# Side-chain changes in a minibinder against ClpS

This site on ClpS asks a binder to cover exposed hydrophobic side chains while accommodating the acids, amides and histidines around them. Burying the former is generally favorable, but polar groups that lose their water need new partners. The target is the ATP-dependent Clp protease adaptor ClpS from the Bacteroidota/Chlorobiota group, and the binder has 68 residues. All effects on binding are predictions from scoring computed structures of the interface, with nothing measured.

Target sequence: MVKEKTRPSDKGQQLSSENKDLVVHNDDFNTFDFVIKTLIEVCNHEPEQAEQCTLIIHHNGKCVVRTGDYSTLEPMYREILNRGITATIE

Starting binder: SEAEVQKMKAHLENTARVMKAHGMTAETIVKVLKDLFEYRSPLYTKEEQAKIKAHLDAEIARVEAAAD

Co-folded model of the target and the binder:
Amino acid sequence: MVKEKTRPSDKGQQLSSENKDLVVHNDDFNTFDFVIKTLIEVCNHEPEQAEQCTLIIHHNGKCVVRTGDYSTLEPMYREILNRGITATIE
Amino acid sequence: SEAEVQKMKAHLENTARVMKAHGMTAETIVKVLKDLFEYRSPLYTKEEQAKIKAHLDAEIARVEAAAD
């Protein structure tokens, strides 16, 4: 009946196979609200995704918050760093 | 806010599933689920909190039962 049951939405659906990970790392400085707001504003997370990632960062040490090519991730990365949150592109 | 309660229940379930799929321990998953509930609890009435808390407890039980 429903034909949108198939969900092949995973890697490789953007430009090329040059997928990188934007990873946010835990530190003891930033509050939950601040990190959540940053992920929504900078990485276009839905609120639920931002909350999930923030808590994973806090309890697991890090979380991938976006994937994509470097040109897509770099402005997000710079803004996250500008807000005082530790991040890497891997 | 009943739609929000249903979204929160689904959010707890999805969070546990994603974390398990990435190899995180049941202990870490449980900590995340509890903090997620505490973070969101001020947004809900006492009745809504009780509904979400019951679901949280059930989800924790499922997470711990699936762990060795």

The binder's first helix lies against target E48, Q52 and I56, and its second runs from target N60 and H59 past L55 to E51 and F32. Each step alters the parent sequence, meaning the best design so far. Residues belong to the binder unless marked as target or ClpS.

## Step 1: V32I and R40G

With V32I and R40G in helix 2, predicted binding is much weaker. In the parent sequence, V32 rests against target L55 and H59, and R40 forms a salt bridge with target E51. The variant has no reliable pose, but glycine cannot keep that bridge, and isoleucine may crowd its neighbors.

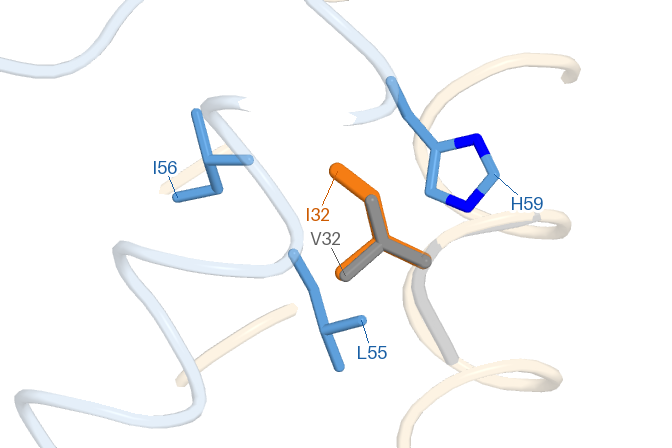
V32I is overlaid on the parent pose near target L55, I56 and H59, with the old side chain gray, the new one orange and target residues blue. Here and below, any dashes link polar atoms that lie close in one sampled model; some don't hold up in repeat predictions, and the text doesn't count them.

## Step 2: D35T and L36Q

D35T and L36Q come out behind in the prediction. D35 hydrogen-bonds to target H59, and L36 covers target L55. The new contacts are uncertain, though glutamine plausibly makes a poor partner for a leucine.

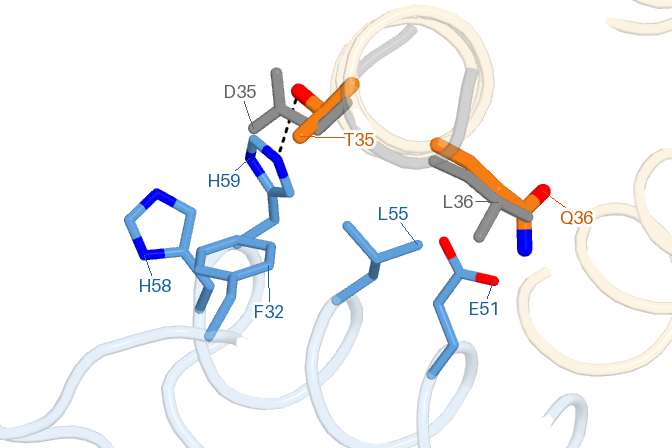
D35T and L36Q appear with target F32, L55 and H59.

## Step 3: M19R and L36H

After M19R and L36H, the modelled interaction gets far weaker. The original side chains meet target I56 and L55, respectively. No dependable placement emerges, perhaps because both changes bring polar groups to a hydrophobic patch.

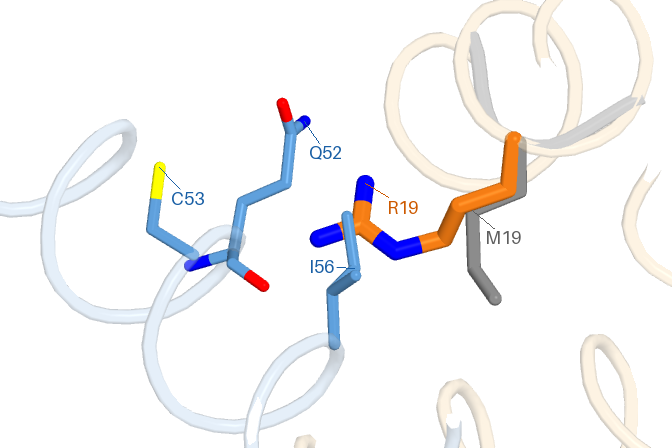
M19R is overlaid on the parent pose near target Q52 and I56.

## Step 4: M24Q and K31S

M24Q with K31S is markedly inferior by the score. M24, in the loop between the helices, touches target I56 and N60, while K31 lies against target H59. Lost nonpolar contact could be responsible, although the variant's position is unresolved.

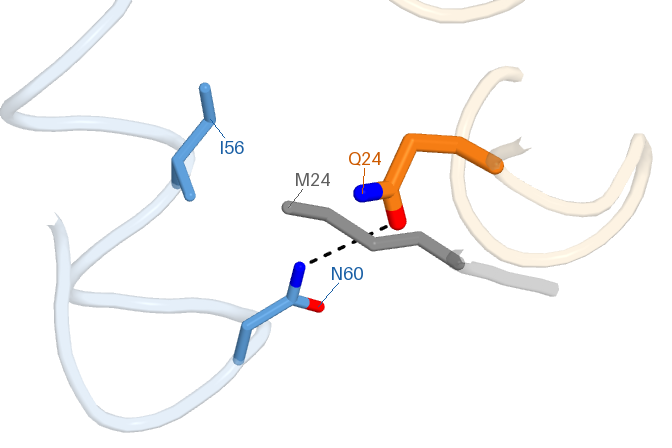
M24Q is shown beside target I56 and N60.

## Step 5: H11R and K31D

H11R and K31D make predicted binding weaker. H11 sits against target E48 and Q52 and hydrogen-bonds to the former's backbone. Arginine may not reproduce that geometry, and aspartate offers target H59 less surface than lysine, but the model is too uncertain to tell.

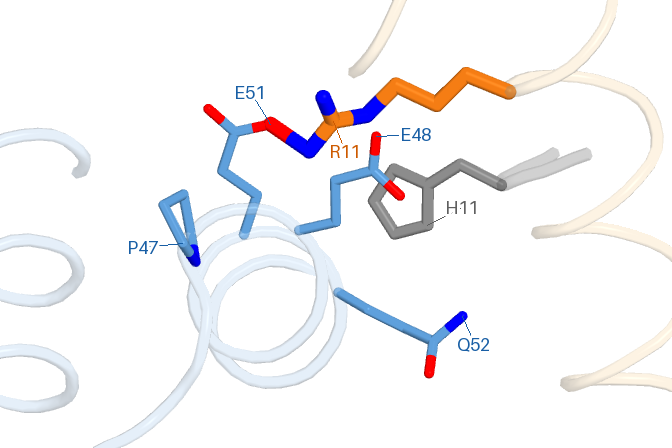
H11R appears among target E48, E51 and Q52.

## Step 6: K7R and T15Y

K7R and T15Y fall far behind in the prediction. K7 pairs with target E48, and T15 hydrogen-bonds to target Q52. The variant does not dock convincingly; a tyrosine ring may be too large for threonine's place.

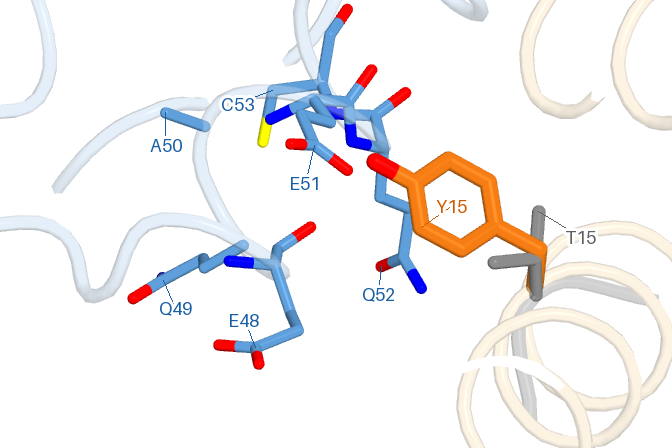
T15Y is overlaid on the parent pose near target E48, Q49 and Q52.

## Step 7: D35N and R40E

With D35N and R40E, the modelled interaction gets much weaker. Asparagine removes the charge beside target H59, and glutamate puts an acid where R40 pairs with target E51. Repulsion is a reasonable inference, without a trustworthy structure to confirm it.

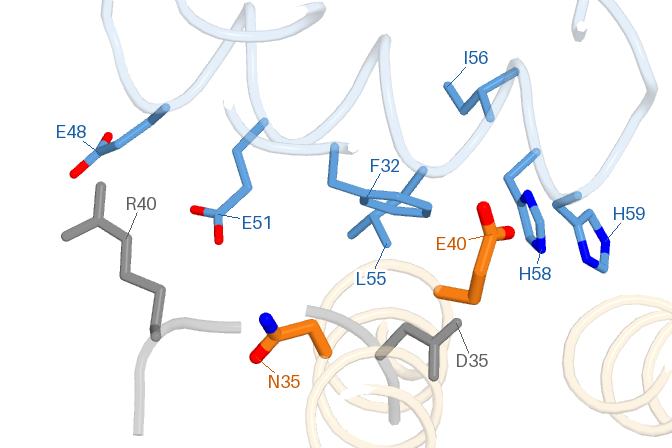
D35N and R40E are shown with target E48, E51 and H59.

## Step 8: T15E and K31Y

T15E plus K31Y is far inferior by the score. Larger side chains replace those touching target Q52 and H59, and their contacts cannot be assigned. Together with step 6, this suggests that compact threonine suits position 15, though neither step isolates it.

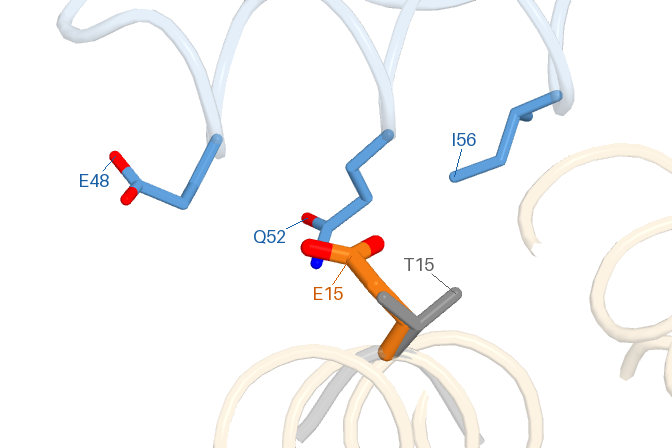
T15E is overlaid on the parent pose near target E48, Q52 and I56.

## Step 9: H11R and R40A

For H11R with R40A, predicted binding is weaker, so the starting design remains the parent sequence. The variant gives up the histidine against target E48 and position 40's bridge to target E51. Whether anything replaces them is unclear from its uncertain pose.

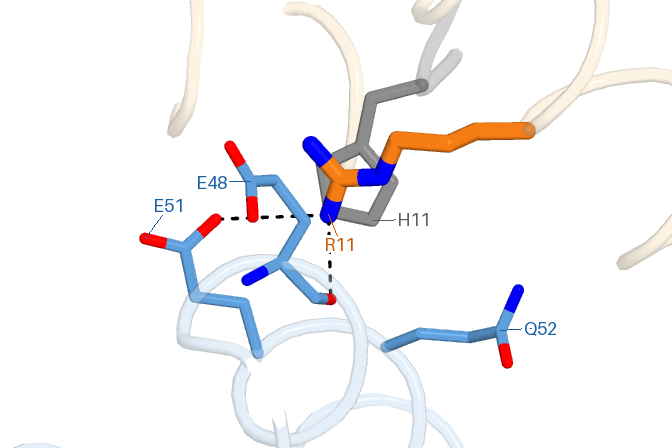
H11R is drawn beside target E48, E51 and Q52.

## Step 10: T28Q and K31N

T28Q and K31N come out far ahead in the prediction, and both are carried forward. T28 simply leans on target H59 and N60, whereas Q28 hydrogen-bonds to that asparagine, probably helped by its longer reach. N31 only grazes target H59, so lysine's packing there seems dispensable. Elsewhere, M19 gains contact with target Q52, and H22 with target I56.

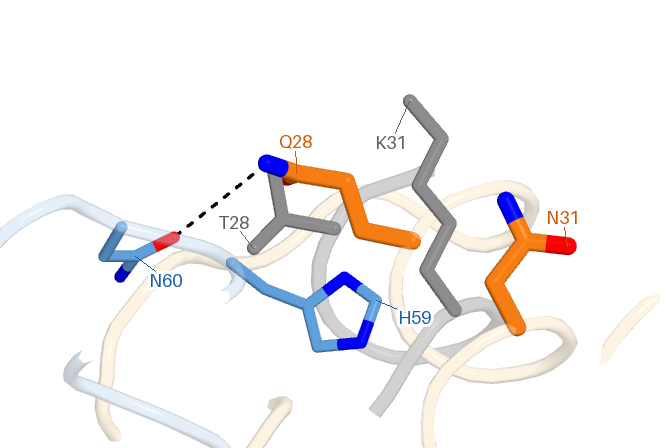
T28Q and K31N appear with target H59 and N60.

## Step 11: N14H and Q28R

N14H and Q28R leave the modelled interaction much weaker. N14 hardly reaches target Q52, while Q28 bonds to target N60. Disturbing that bond or enlarging position 14 could be costly; no reliable pose distinguishes the two.

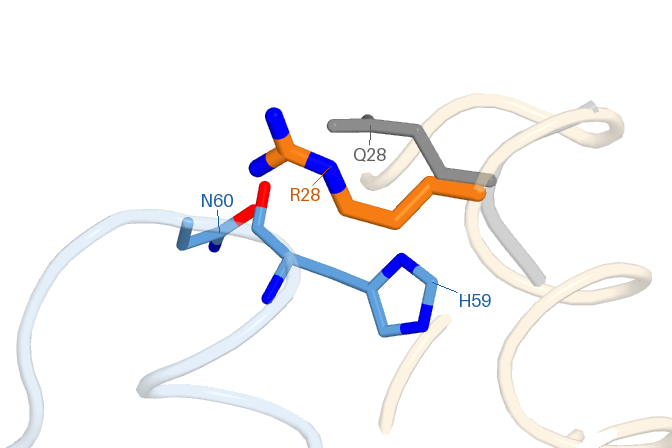
Q28R is overlaid on the parent pose near target H59 and N60.

## Step 12: Q28N and N31I

Q28N with N31I is greatly inferior by the score. Asparagine keeps the amide but is one methylene shorter, apparently too short for target N60, as it makes no consistent contact. I31, like N31, only skims target H59, and V18 loses its contact with target Q52.

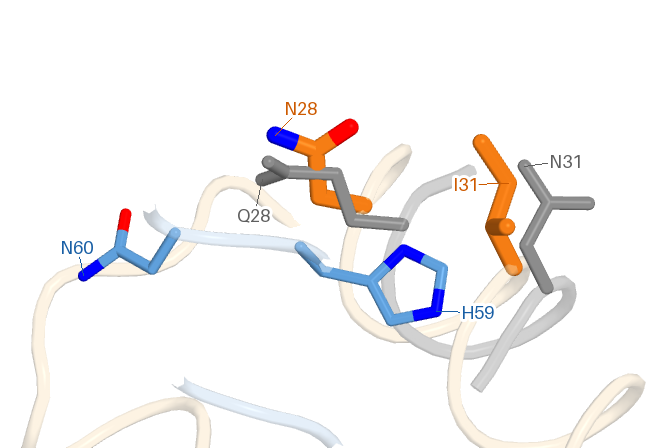
Q28N and N31I are shown beside target H59 and N60.

## Step 13: N14M and L36M

With N14M and L36M, predicted binding is far weaker. N14 is peripheral, but L36 fits against target E51 and L55. The variant cannot be placed with confidence. Since methionine is also hydrophobic, leucine's branched shape may matter, unless the cost lies at position 14.

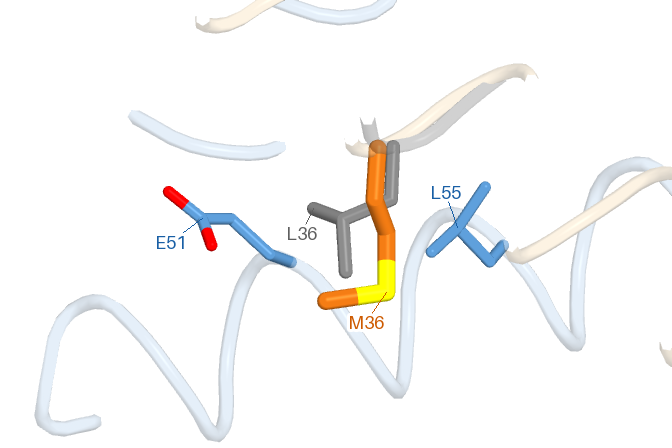
L36M is overlaid on the parent pose near target E51 and L55.

## Step 14: K7R and R40K

K7R and R40K make the modelled interaction stronger, and both join the parent sequence. K7 has no persistent contact by this stage, and R7 just brushes target E48. R40 bridges target E48 and E51, whereas K40 lies against target E51 and pairs with it alone. V18 loses contact with target Q52. The positive charges are preserved, but these contacts do not explain the gain.

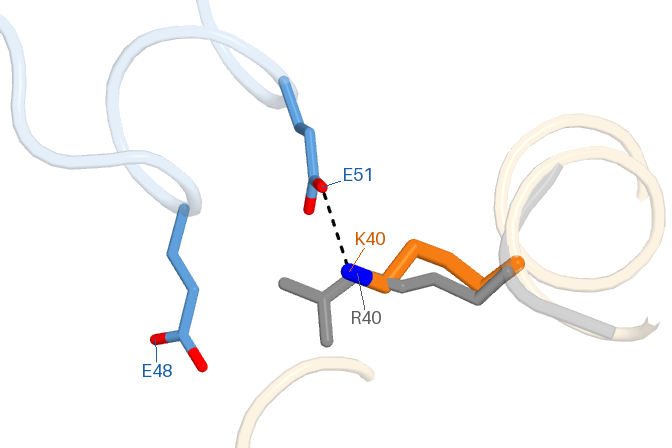
R40K appears with target E48 and E51.

## Step 15: M19L and V32A

M19L with V32A is superior by the score and becomes the parent sequence. L19 keeps methionine's contact with target I56 but leaves target Q52, which V18 touches again. A32 still meets target L55 and H59. Q28 adds a hydrogen bond to the backbone of target H59, and D35 reaches target F32. The shorter side chains may let the helices settle closer.

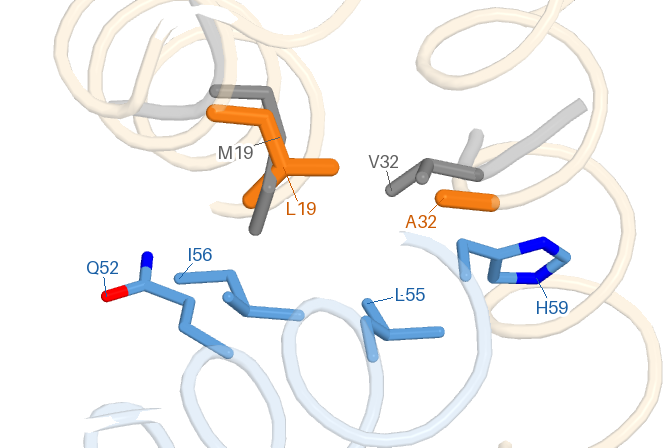
M19L and V32A are shown with target Q52, L55, I56 and H59.

## Step 16: N14R and V18P

N14R and V18P come out behind in the prediction. Position 14 goes from brushing target Q52 to a salt bridge with target E48, but P18 retains little of valine's contact with target Q52. Q28 loses its bond to target N60, which pairs with the H22 backbone instead, and M24 gains target H59. Proline's tendency to distort helices may outweigh the additions.

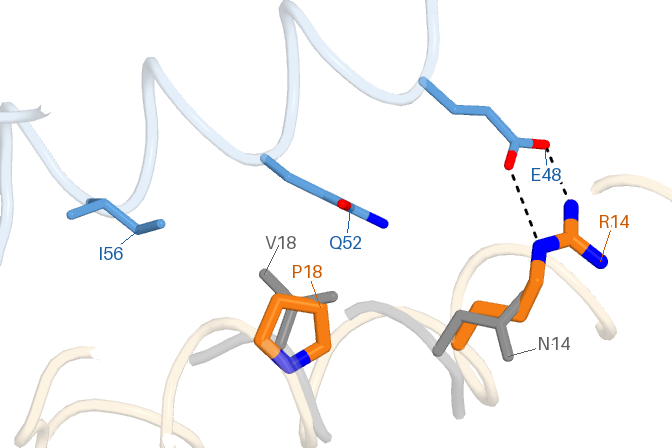
N14R and V18P appear near target E48, Q52 and I56.

## Step 17: H22Q and Q28K

H22Q and Q28K leave predicted binding about the same, and neither is kept. Q22 covers target I56 as histidine does. K28 hydrogen-bonds to target N60, though not to the backbone of target H59, suggesting that another long donor can serve here.

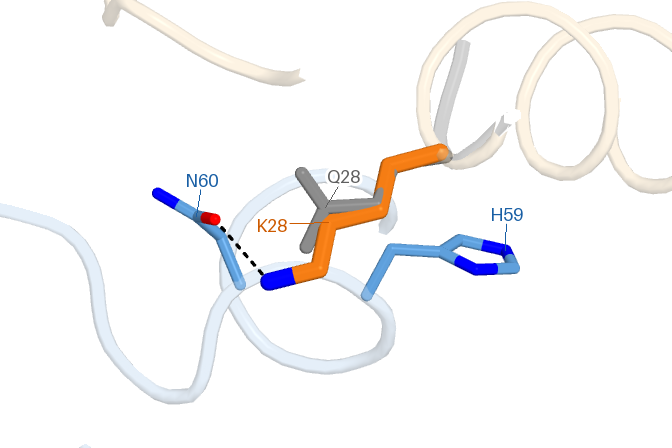
Q28K is drawn beside target H59 and N60.

## Step 18: D35E and K40M

After D35E and K40M, the modelled interaction gets much weaker. E35 keeps the bond to target H59 but leaves target F32. Neutral M40 scarcely meets target E51, and the missing salt bridge is a likely cost. Q28 also loses its bond to target N60, and A32 its contact with target H59. M24 shifts from target I56 to target H59, and the H22 backbone bonds to target N60.

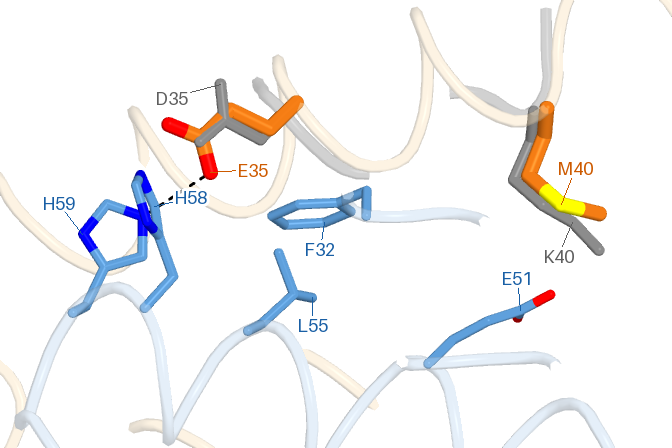
D35E and K40M are shown with target F32, E51 and H59.

## Step 19: V18L and M24S

V18L with M24S is inferior by the score. L18 keeps valine's contact with target Q52 and adds target I56, which S24 no longer covers. S24 and the H22 backbone hydrogen-bond to target N60 in place of Q28. These bonds seem not to repay the loss of methionine's packing and glutamine's bond.

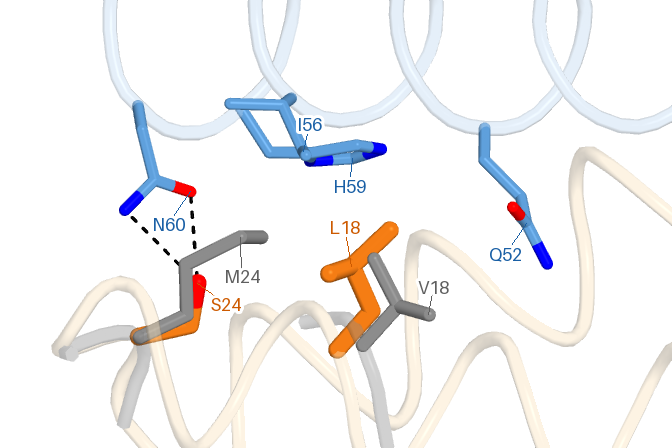
V18L and M24S appear with target Q52, I56 and N60.

## The combined changes

The best design is that of step 15, carrying K7R, M19L, T28Q, K31N, V32A and R40K. Its predicted binding is much stronger than the starting design's, and its interface is modelled with confidence.

Final binder: SEAEVQRMKAHLENTARVLKAHGMTAEQIVNALKDLFEYKSPLYTKEEQAKIKAHLDAEIARVEAAAD

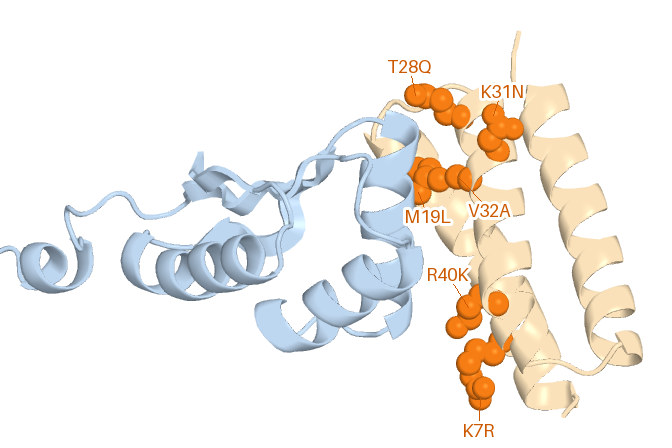
The whole complex shows the target in pale blue and the binder in pale orange, with side chains that differ from the start as orange spheres.

## What ClpS wants from a binder

Because the changes come in pairs, preferences at single positions are inferences. Over target L55 and I56, the predictions favor closely fitted nonpolar side chains: L19, M24, L36 and a small A32, with histidine or glutamine at 22. H11, T15 and V18 surround target Q52. Y39, never varied, covers target I36 and hydrogen-bonds to target D33.

Around that patch, they favor a donor at 28 long enough to reach target N60, such as glutamine, aspartate at 35 for target H59, and a positive charge at 40 for target E51. They disfavor designs with a neutral or acidic residue at 40, polar replacements at 19, 24 or 36, larger side chains at 15 or 32, or proline at 18 within the first helix.